Target, thymidylate synthase/dCMP hydroxymethylase domain-containing protein: MKTIKDIRDEFVLKLSNEEYVVDKTGVKTIEIVGAQFKADQDVIFGTLNTEYAERELAWYKSQSLSVNDIPEPVPEIWKKVASTTGMINSNYGWCIWSKDNYSQFENVLRELITNPDSRRAQMIYTRPSIWVDYNKEGMSDFICTTAVQYFIRENRLVTYVTMRSGDAVFGYKNDVFWQKYVADIISRRLGIICGDVIWNVASLHVYERHFYLVKDYGTRI

Starting minibinder: DKDFDLMVAIVKEALEANDGKVKSFQELMEWLDSVSGAPGHDALDGFFKQMEDNFDELVARARKQMQ

This is the structural model for those sequences.
Amino acid sequence: MKTIKDIRDEFVLKLSNEEYVVDKTGVKTIEIVGAQFKADQDVIFGTLNTEYAERELAWYKSQSLSVNDIPEPVPEIWKKVASTTGMINSNYGWCIWSKDNYSQFENVLRELITNPDSRRAQMIYTRPSIWVDYNKEGMSDFICTTAVQYFIRENRLVTYVTMRSGDAVFGYKNDVFWQKYVADIISRRLGIICGDVIWNVASLHVYERHFYLVKDYGTRI
Amino acid sequence: DKDFDLMVAIVKEALEANDGKVKSFQELMEWLDSVSGAPGHDALDGFFKQMEDNFDELVARARKQMQ
């Protein structure tokens, strides 16, 4: 299975070969369609700010769909994507814990306790109604995480994350921080070792504004 | 416009957090990446391009608001 190092090396090659995918506004990306790899490092490119990651986690635990409930300071950039009243779809704690979403965390945990060999222990993050909900009242939030499935194999918890879209710099580090947190809780509740987190992304990409990070990495190797 | 005012607010946020020391769009992106987990967004592609194209004006306006 590919590792984070393999993914970094692939992006370095794509950048050096100028293998761009260009949107209608002229913004360049480098992209891996169908990227599957072991999330064996905390970042692909860039650095993790654990202070911010912990604030985002606290907001997920609150299950609030309001960005105004992010522990202060609330980053100004959130105003670009939130609705006119500060609402979004992508509170991942709401997705997995809320009764509105049928308490998926507890259902998955119960499934794994009663059926350790299960192939249906899945938390579903997106929904068919996202096609209506993504832009309600001026928001722009088409949920990026599709589903996360858990396996018990060889007395280890395996986490399989599926995403429609992933920013390799900005998105991966915070998303993997969250997914490792959830996997750790499940593995502790089951009394087993927290095993691999597998990342499966339909479009894994780096935006032109972050090409400098890919170049910097490429000059070090 | 509303996007431009938000861009100024973001640059002001960065200047306030870094003792007025944001010398380039790259430094702005480094800071923004460190303090924000806003979902990687299709809606932001053109927004960041506009921030890059207007960086010097955005900094000038942000500094004026800080006075």

All structures and effects on binding described here were computed rather than measured.

## Round 1

L44K with F47V ranked far lower than the starting sequence, which remained the working design. Both original helix 3 residues had packed against target I77 and K80, with L44 also reaching target V81. The variant could not be placed reliably. A smaller hydrophobe, or a positive charge near target K80, may have disrupted this patch.

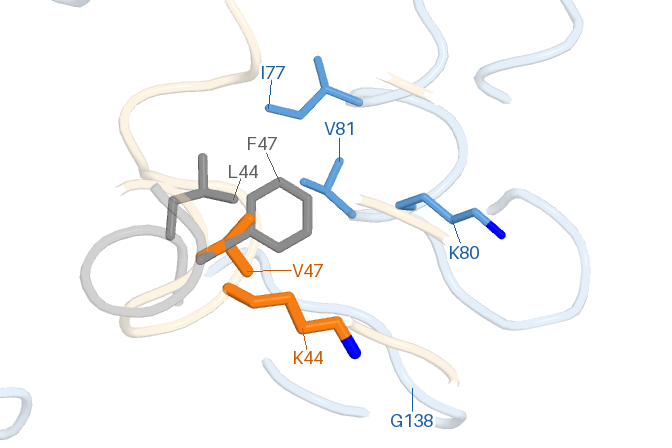
L44K and F47V near target I77, K80 and V81, with old side chains gray, new ones orange and target residues blue. The close-ups each come from a single predicted structure, whose polar contacts are dashed; the text goes by what most predictions agree on, which may be fewer bonds.

## Round 2

D33P with L44S was predicted to be tolerated, but was not kept. P33 retained contact with target F170 and K173 but lost the hydrogen bond to target H210, while S44 gave up leucine's packing. The binder shifted, and new contacts, including a salt bridge from D45 to target K80, possibly compensated.

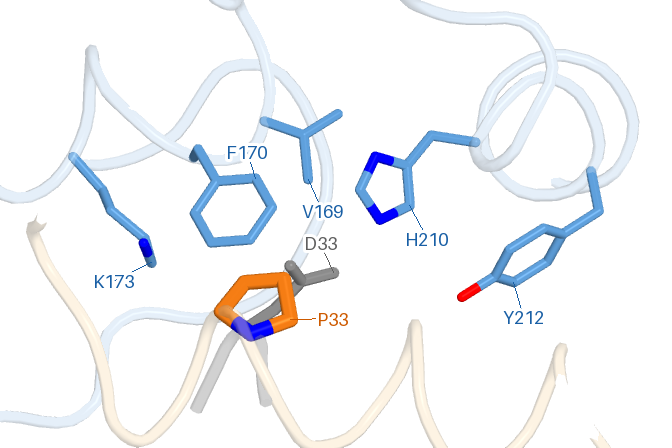
D33P near target F170, K173 and H210.

## Round 3

S24T, H41N and D42E left predicted affinity about the same and were not adopted. N41 added a hydrogen bond to the target S140 backbone, E42 formed a salt bridge with target R164, and position 24 stayed off the interface. The extra polar contacts brought no evident net benefit.

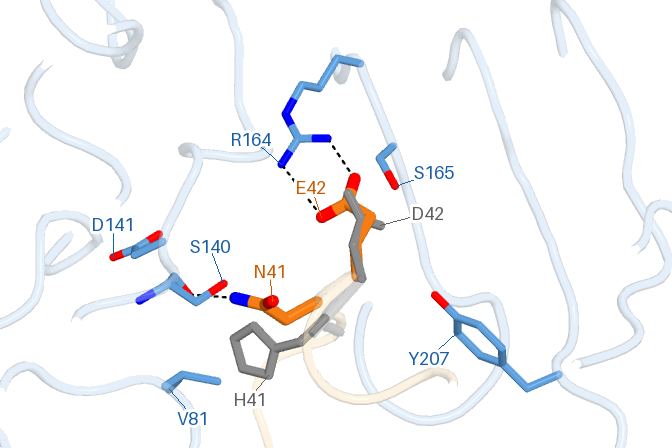
H41N and D42E near target V81, S140 and R164.

## Round 4

I10F with H41I was predicted to impair binding. In helix 1, F10 kept target I77 but lost target E76, as did binder L6, suggesting that the ring fitted poorly. The loop residue I41 rested against target V81, as histidine had.

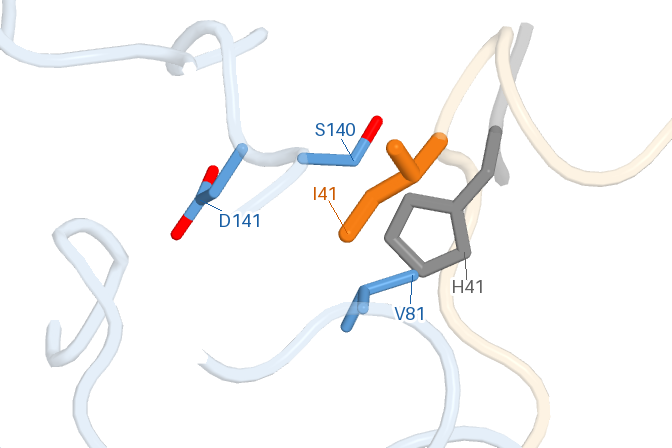
H41I near target V81, S140 and D141.

## Round 5

D19G, A43S and D45Q ranked higher and entered the working design. The S43 hydroxyl allowed hydrogen bonding to target S140, which alanine had only grazed. Q45 removed a negative charge near target D23 and switched its hydrogen bond from target Y207 to R209. Either change could explain the gain, whereas position 19 made no stable contact.

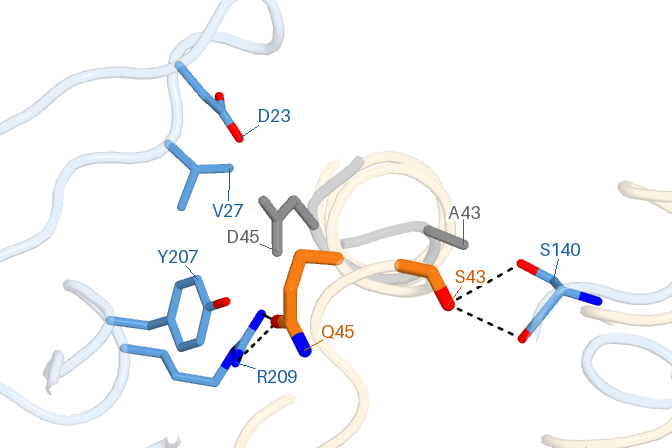
D45Q and A43S near target D23, S140, Y207 and R209.

## Round 6

P39V with H41N was predicted to improve binding, and both were carried forward. Valine lay against target F170, as proline had. N41 traded packing on target V81 and D141 for a hydrogen bond to the target S140 backbone. That bond may have helped, although it had appeared without overall gain in round 3.

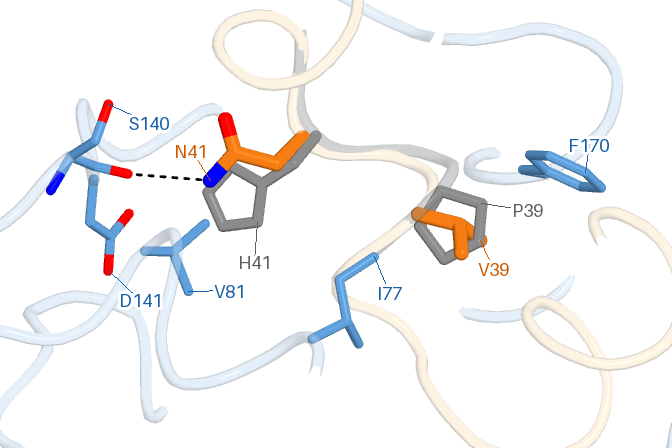
H41N and P39V near target V81, S140 and F170.

## Round 7

With L32M, D33Y and F48Y, predicted affinity was lower. M32 preserved packing on target I77, but Y48 moved from that residue to target R209. Y33 gained a hydrogen bond to target H210 while giving up the salt bridge to target K173. The lost charge pair or nonpolar contact could account for the decline.

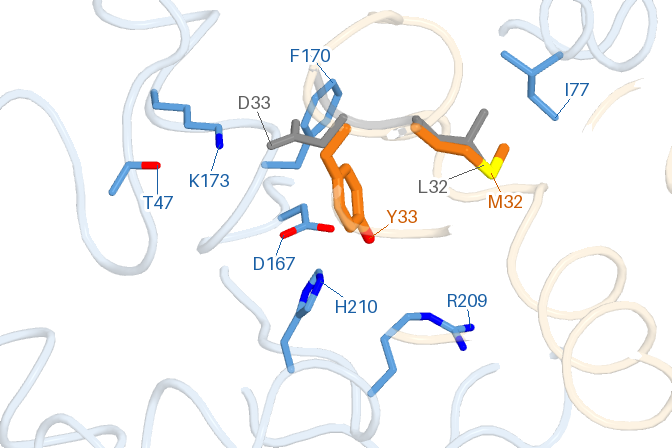
D33Y and L32M near target I77, F170, K173 and H210.

## Round 8

M29E, S36Y and Q45E were together predicted to be severely damaging. Both glutamates formed salt bridges with target R209, but desolvating two carboxylates may have cost more than it returned. The bulky Y36 packed against target I77 and W78, losing serine's hydrogen bond to W78, and the neighbouring binder G37 lost its backbone bond to target Y52.

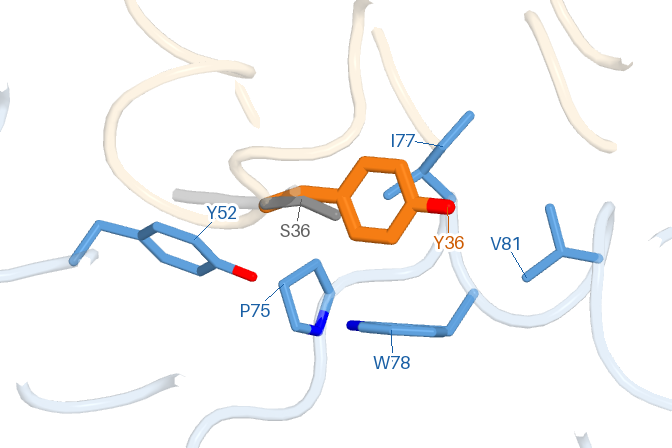
S36Y near target Y52, P75, I77 and W78.

## Round 9

A38L, V39P and K64E were predicted to be advantageous and were retained. L38 extended alanine's contact with target I77 and W78 to V81, P39 stayed on target F170, and position 64 lay outside the interface. Fuller hydrophobic packing plausibly outweighed the hydrogen bonds lost around the loop, although A38L was not tested alone.

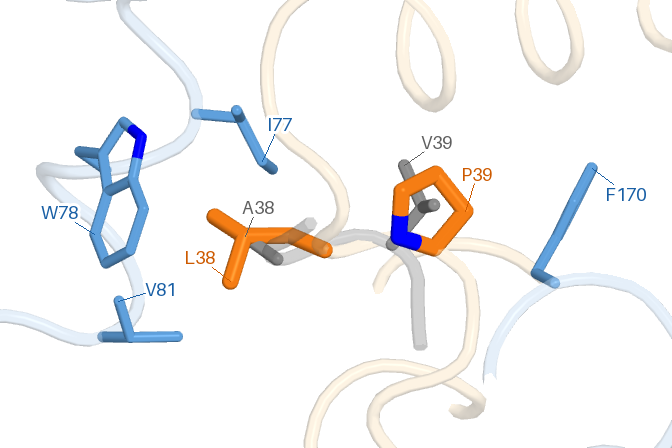
A38L and V39P near target I77, W78, V81 and F170.

## Round 10

The E13L, Q26I and M29Y variant was predicted to bind far worse than the new working design. L13 removed a like charge near target E76, but also the hydrogen bond to its backbone and the packing on target P75. I26 could not hydrogen-bond to target Y212. New contacts from Y29 to target R209 and H210 apparently did not compensate.

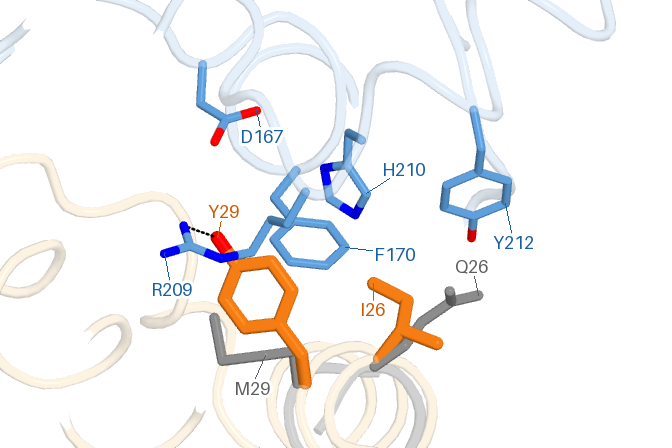
M29Y and Q26I near target F170, R209, H210 and Y212.

## Round 11

V35D with S36M ranked far lower. Both original residues, at the end of helix 2, had rested against target P75, and the S36 backbone had bonded to target Y52. Their replacements scarcely reached the target, suggesting that a charge or a longer side chain suited this nonpolar contact poorly.

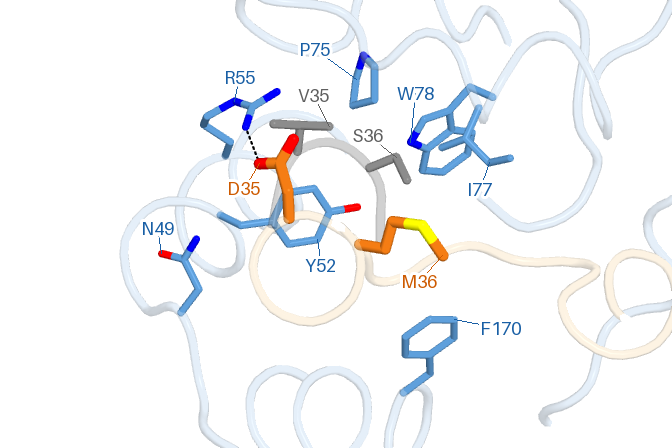
S36M and V35D near target Y52, R55 and P75.

## Round 12

Predicted affinity was lower with I10T and D42E. The smaller, polar T10 lost isoleucine's packing on target E76 and I77. E42 reproduced aspartate's salt bridge to target R164 and hydrogen bond to target S165, making position 10 the likelier, though unproven, cause.

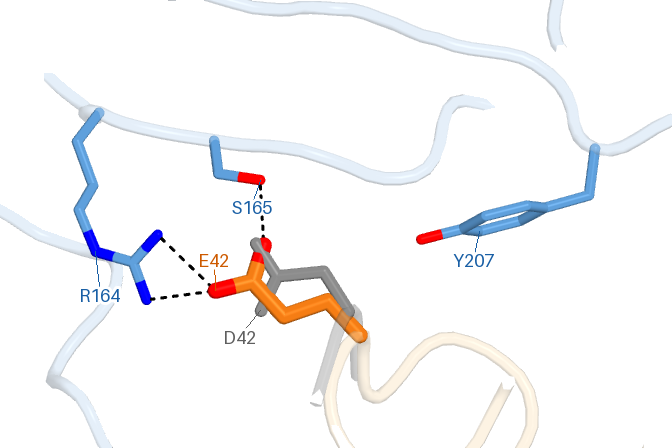
D42E near target R164, S165 and Y207.

## Round 13

I10M, V35Y and P39Y were predicted to impair binding greatly. Each kept its packing partners on the target: E76 and I77 for M10, P75 for Y35, and F170 for Y39. These contacts did not explain the drop, though hydrogen bonds to target Y52 and Y212 were lost elsewhere.

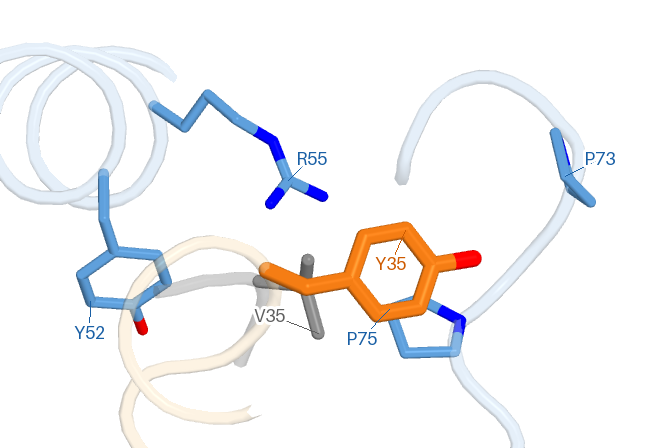
V35Y near target Y52, P73 and P75.

## Round 14

Combining I10K, D33M and F47Q gave a design that ranked far lower. No reliable binding mode emerged. Binder I10 and F47 had both covered target I77, and D33 had paired with target K173. Putting polar groups on the hydrophobic face while removing that charge plausibly undermined the interface.

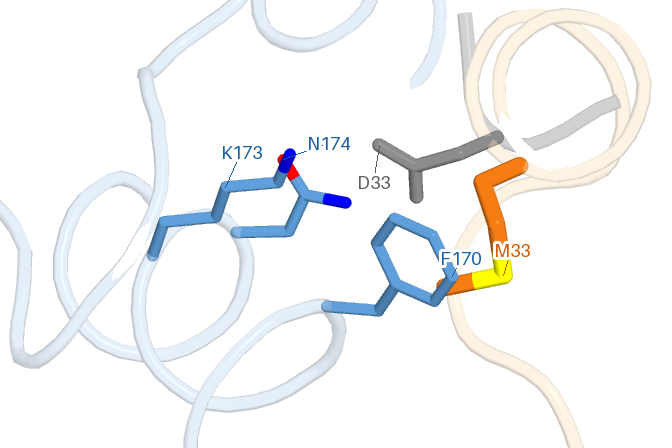
D33M, overlaid on the working design's pose, near target F170, K173 and N174.

## Round 15

The D33E and G40S variant was predicted to bind worse. The longer E33 paired with target R209 instead of K173, while position 40 remained marginal. Binder E13 and V35 lost their packing on target P75, so a rearranged interface may have outweighed the hydrogen bonds gained elsewhere.

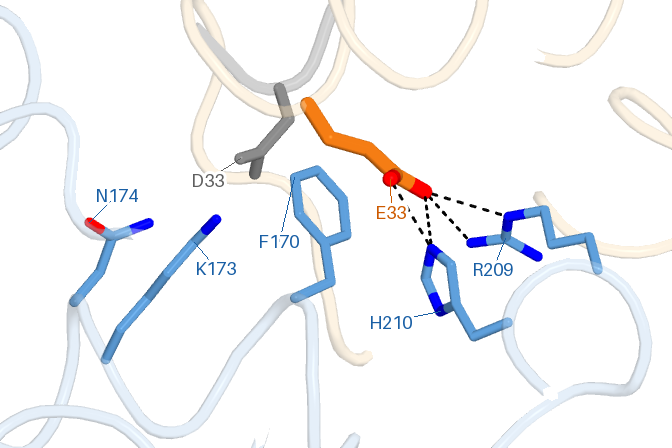
D33E near target F170, K173, R209 and H210.

## Round 16

L38A, P39V and D42E ranked lower. A38 still touched target I77 and W78 but no longer reached V81, whereas V39 and E42 kept their predecessors' contacts. This partial reversal of round 9 supported a role for leucine without isolating it.

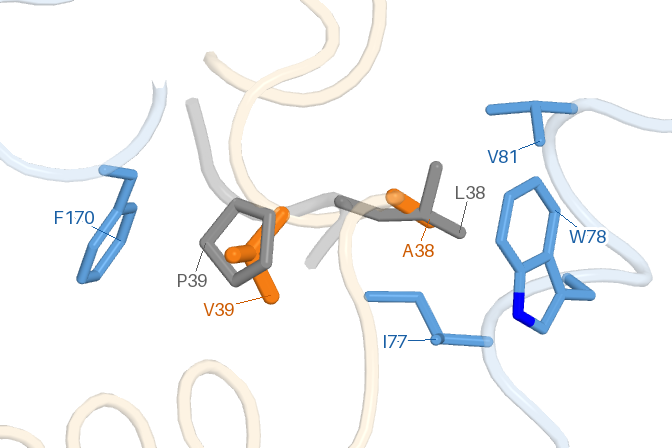
L38A and P39V near target I77, W78, V81 and F170.

## Round 17

With E30W, Q45Y and F47E, predicted affinity was much lower. W30 gained packing around target V169 and F170, but Y45 lost the hydrogen bond to target R209, and E47 lost contact with target I77. Replacing an aromatic ring with a carboxylate beside that nonpolar residue was probably costly.

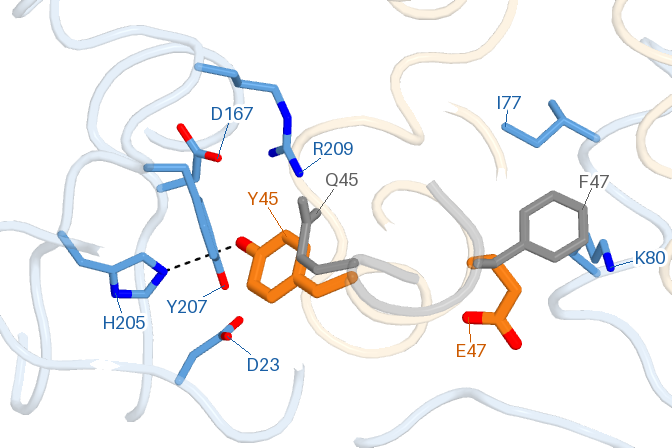
Q45Y and F47E near target I77, K80, Y207 and R209.

## Final design

The best design, from round 9, ranked far higher than the start and had a confidently modelled interface. It carried D19G, A38L, H41N, A43S, D45Q and K64E.

Final sequence: DKDFDLMVAIVKEALEANGGKVKSFQELMEWLDSVSGLPGNDSLQGFFKQMEDNFDELVARAREQMQ

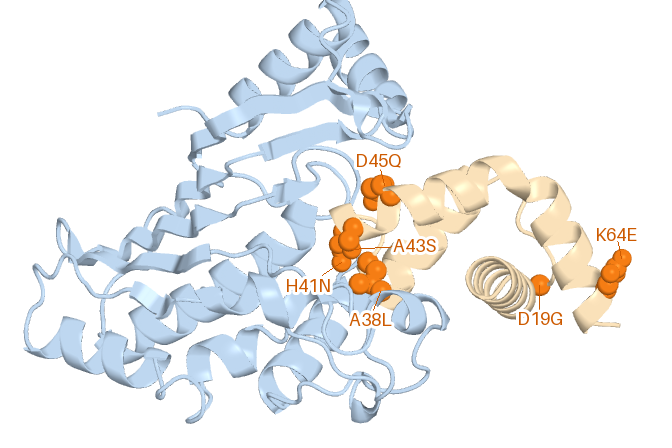
The final complex, with the target pale blue, the binder pale orange and side chains differing from the start as orange spheres.

The predictions favored hydrophobic cover of target I77, W78 and V81 by binder I10, L38, F47 and F48, with compact V35 and S36 against target P75 and binder M29 against target F170. Around this core, they favored polar binder side chains with matching partners: E13 with the target E76 backbone, Q26 with target Y212, D33 and D42 with target K173 and R164, S43 with target S140, and neutral Q45 with target R209.

Because edits came in groups, these preferences remained inferences. The rankings argued against small or polar replacements at binder positions 10 and 47, bulk or charge at 35 and 36, an acid at 45, and trading established packing for additional salt bridges.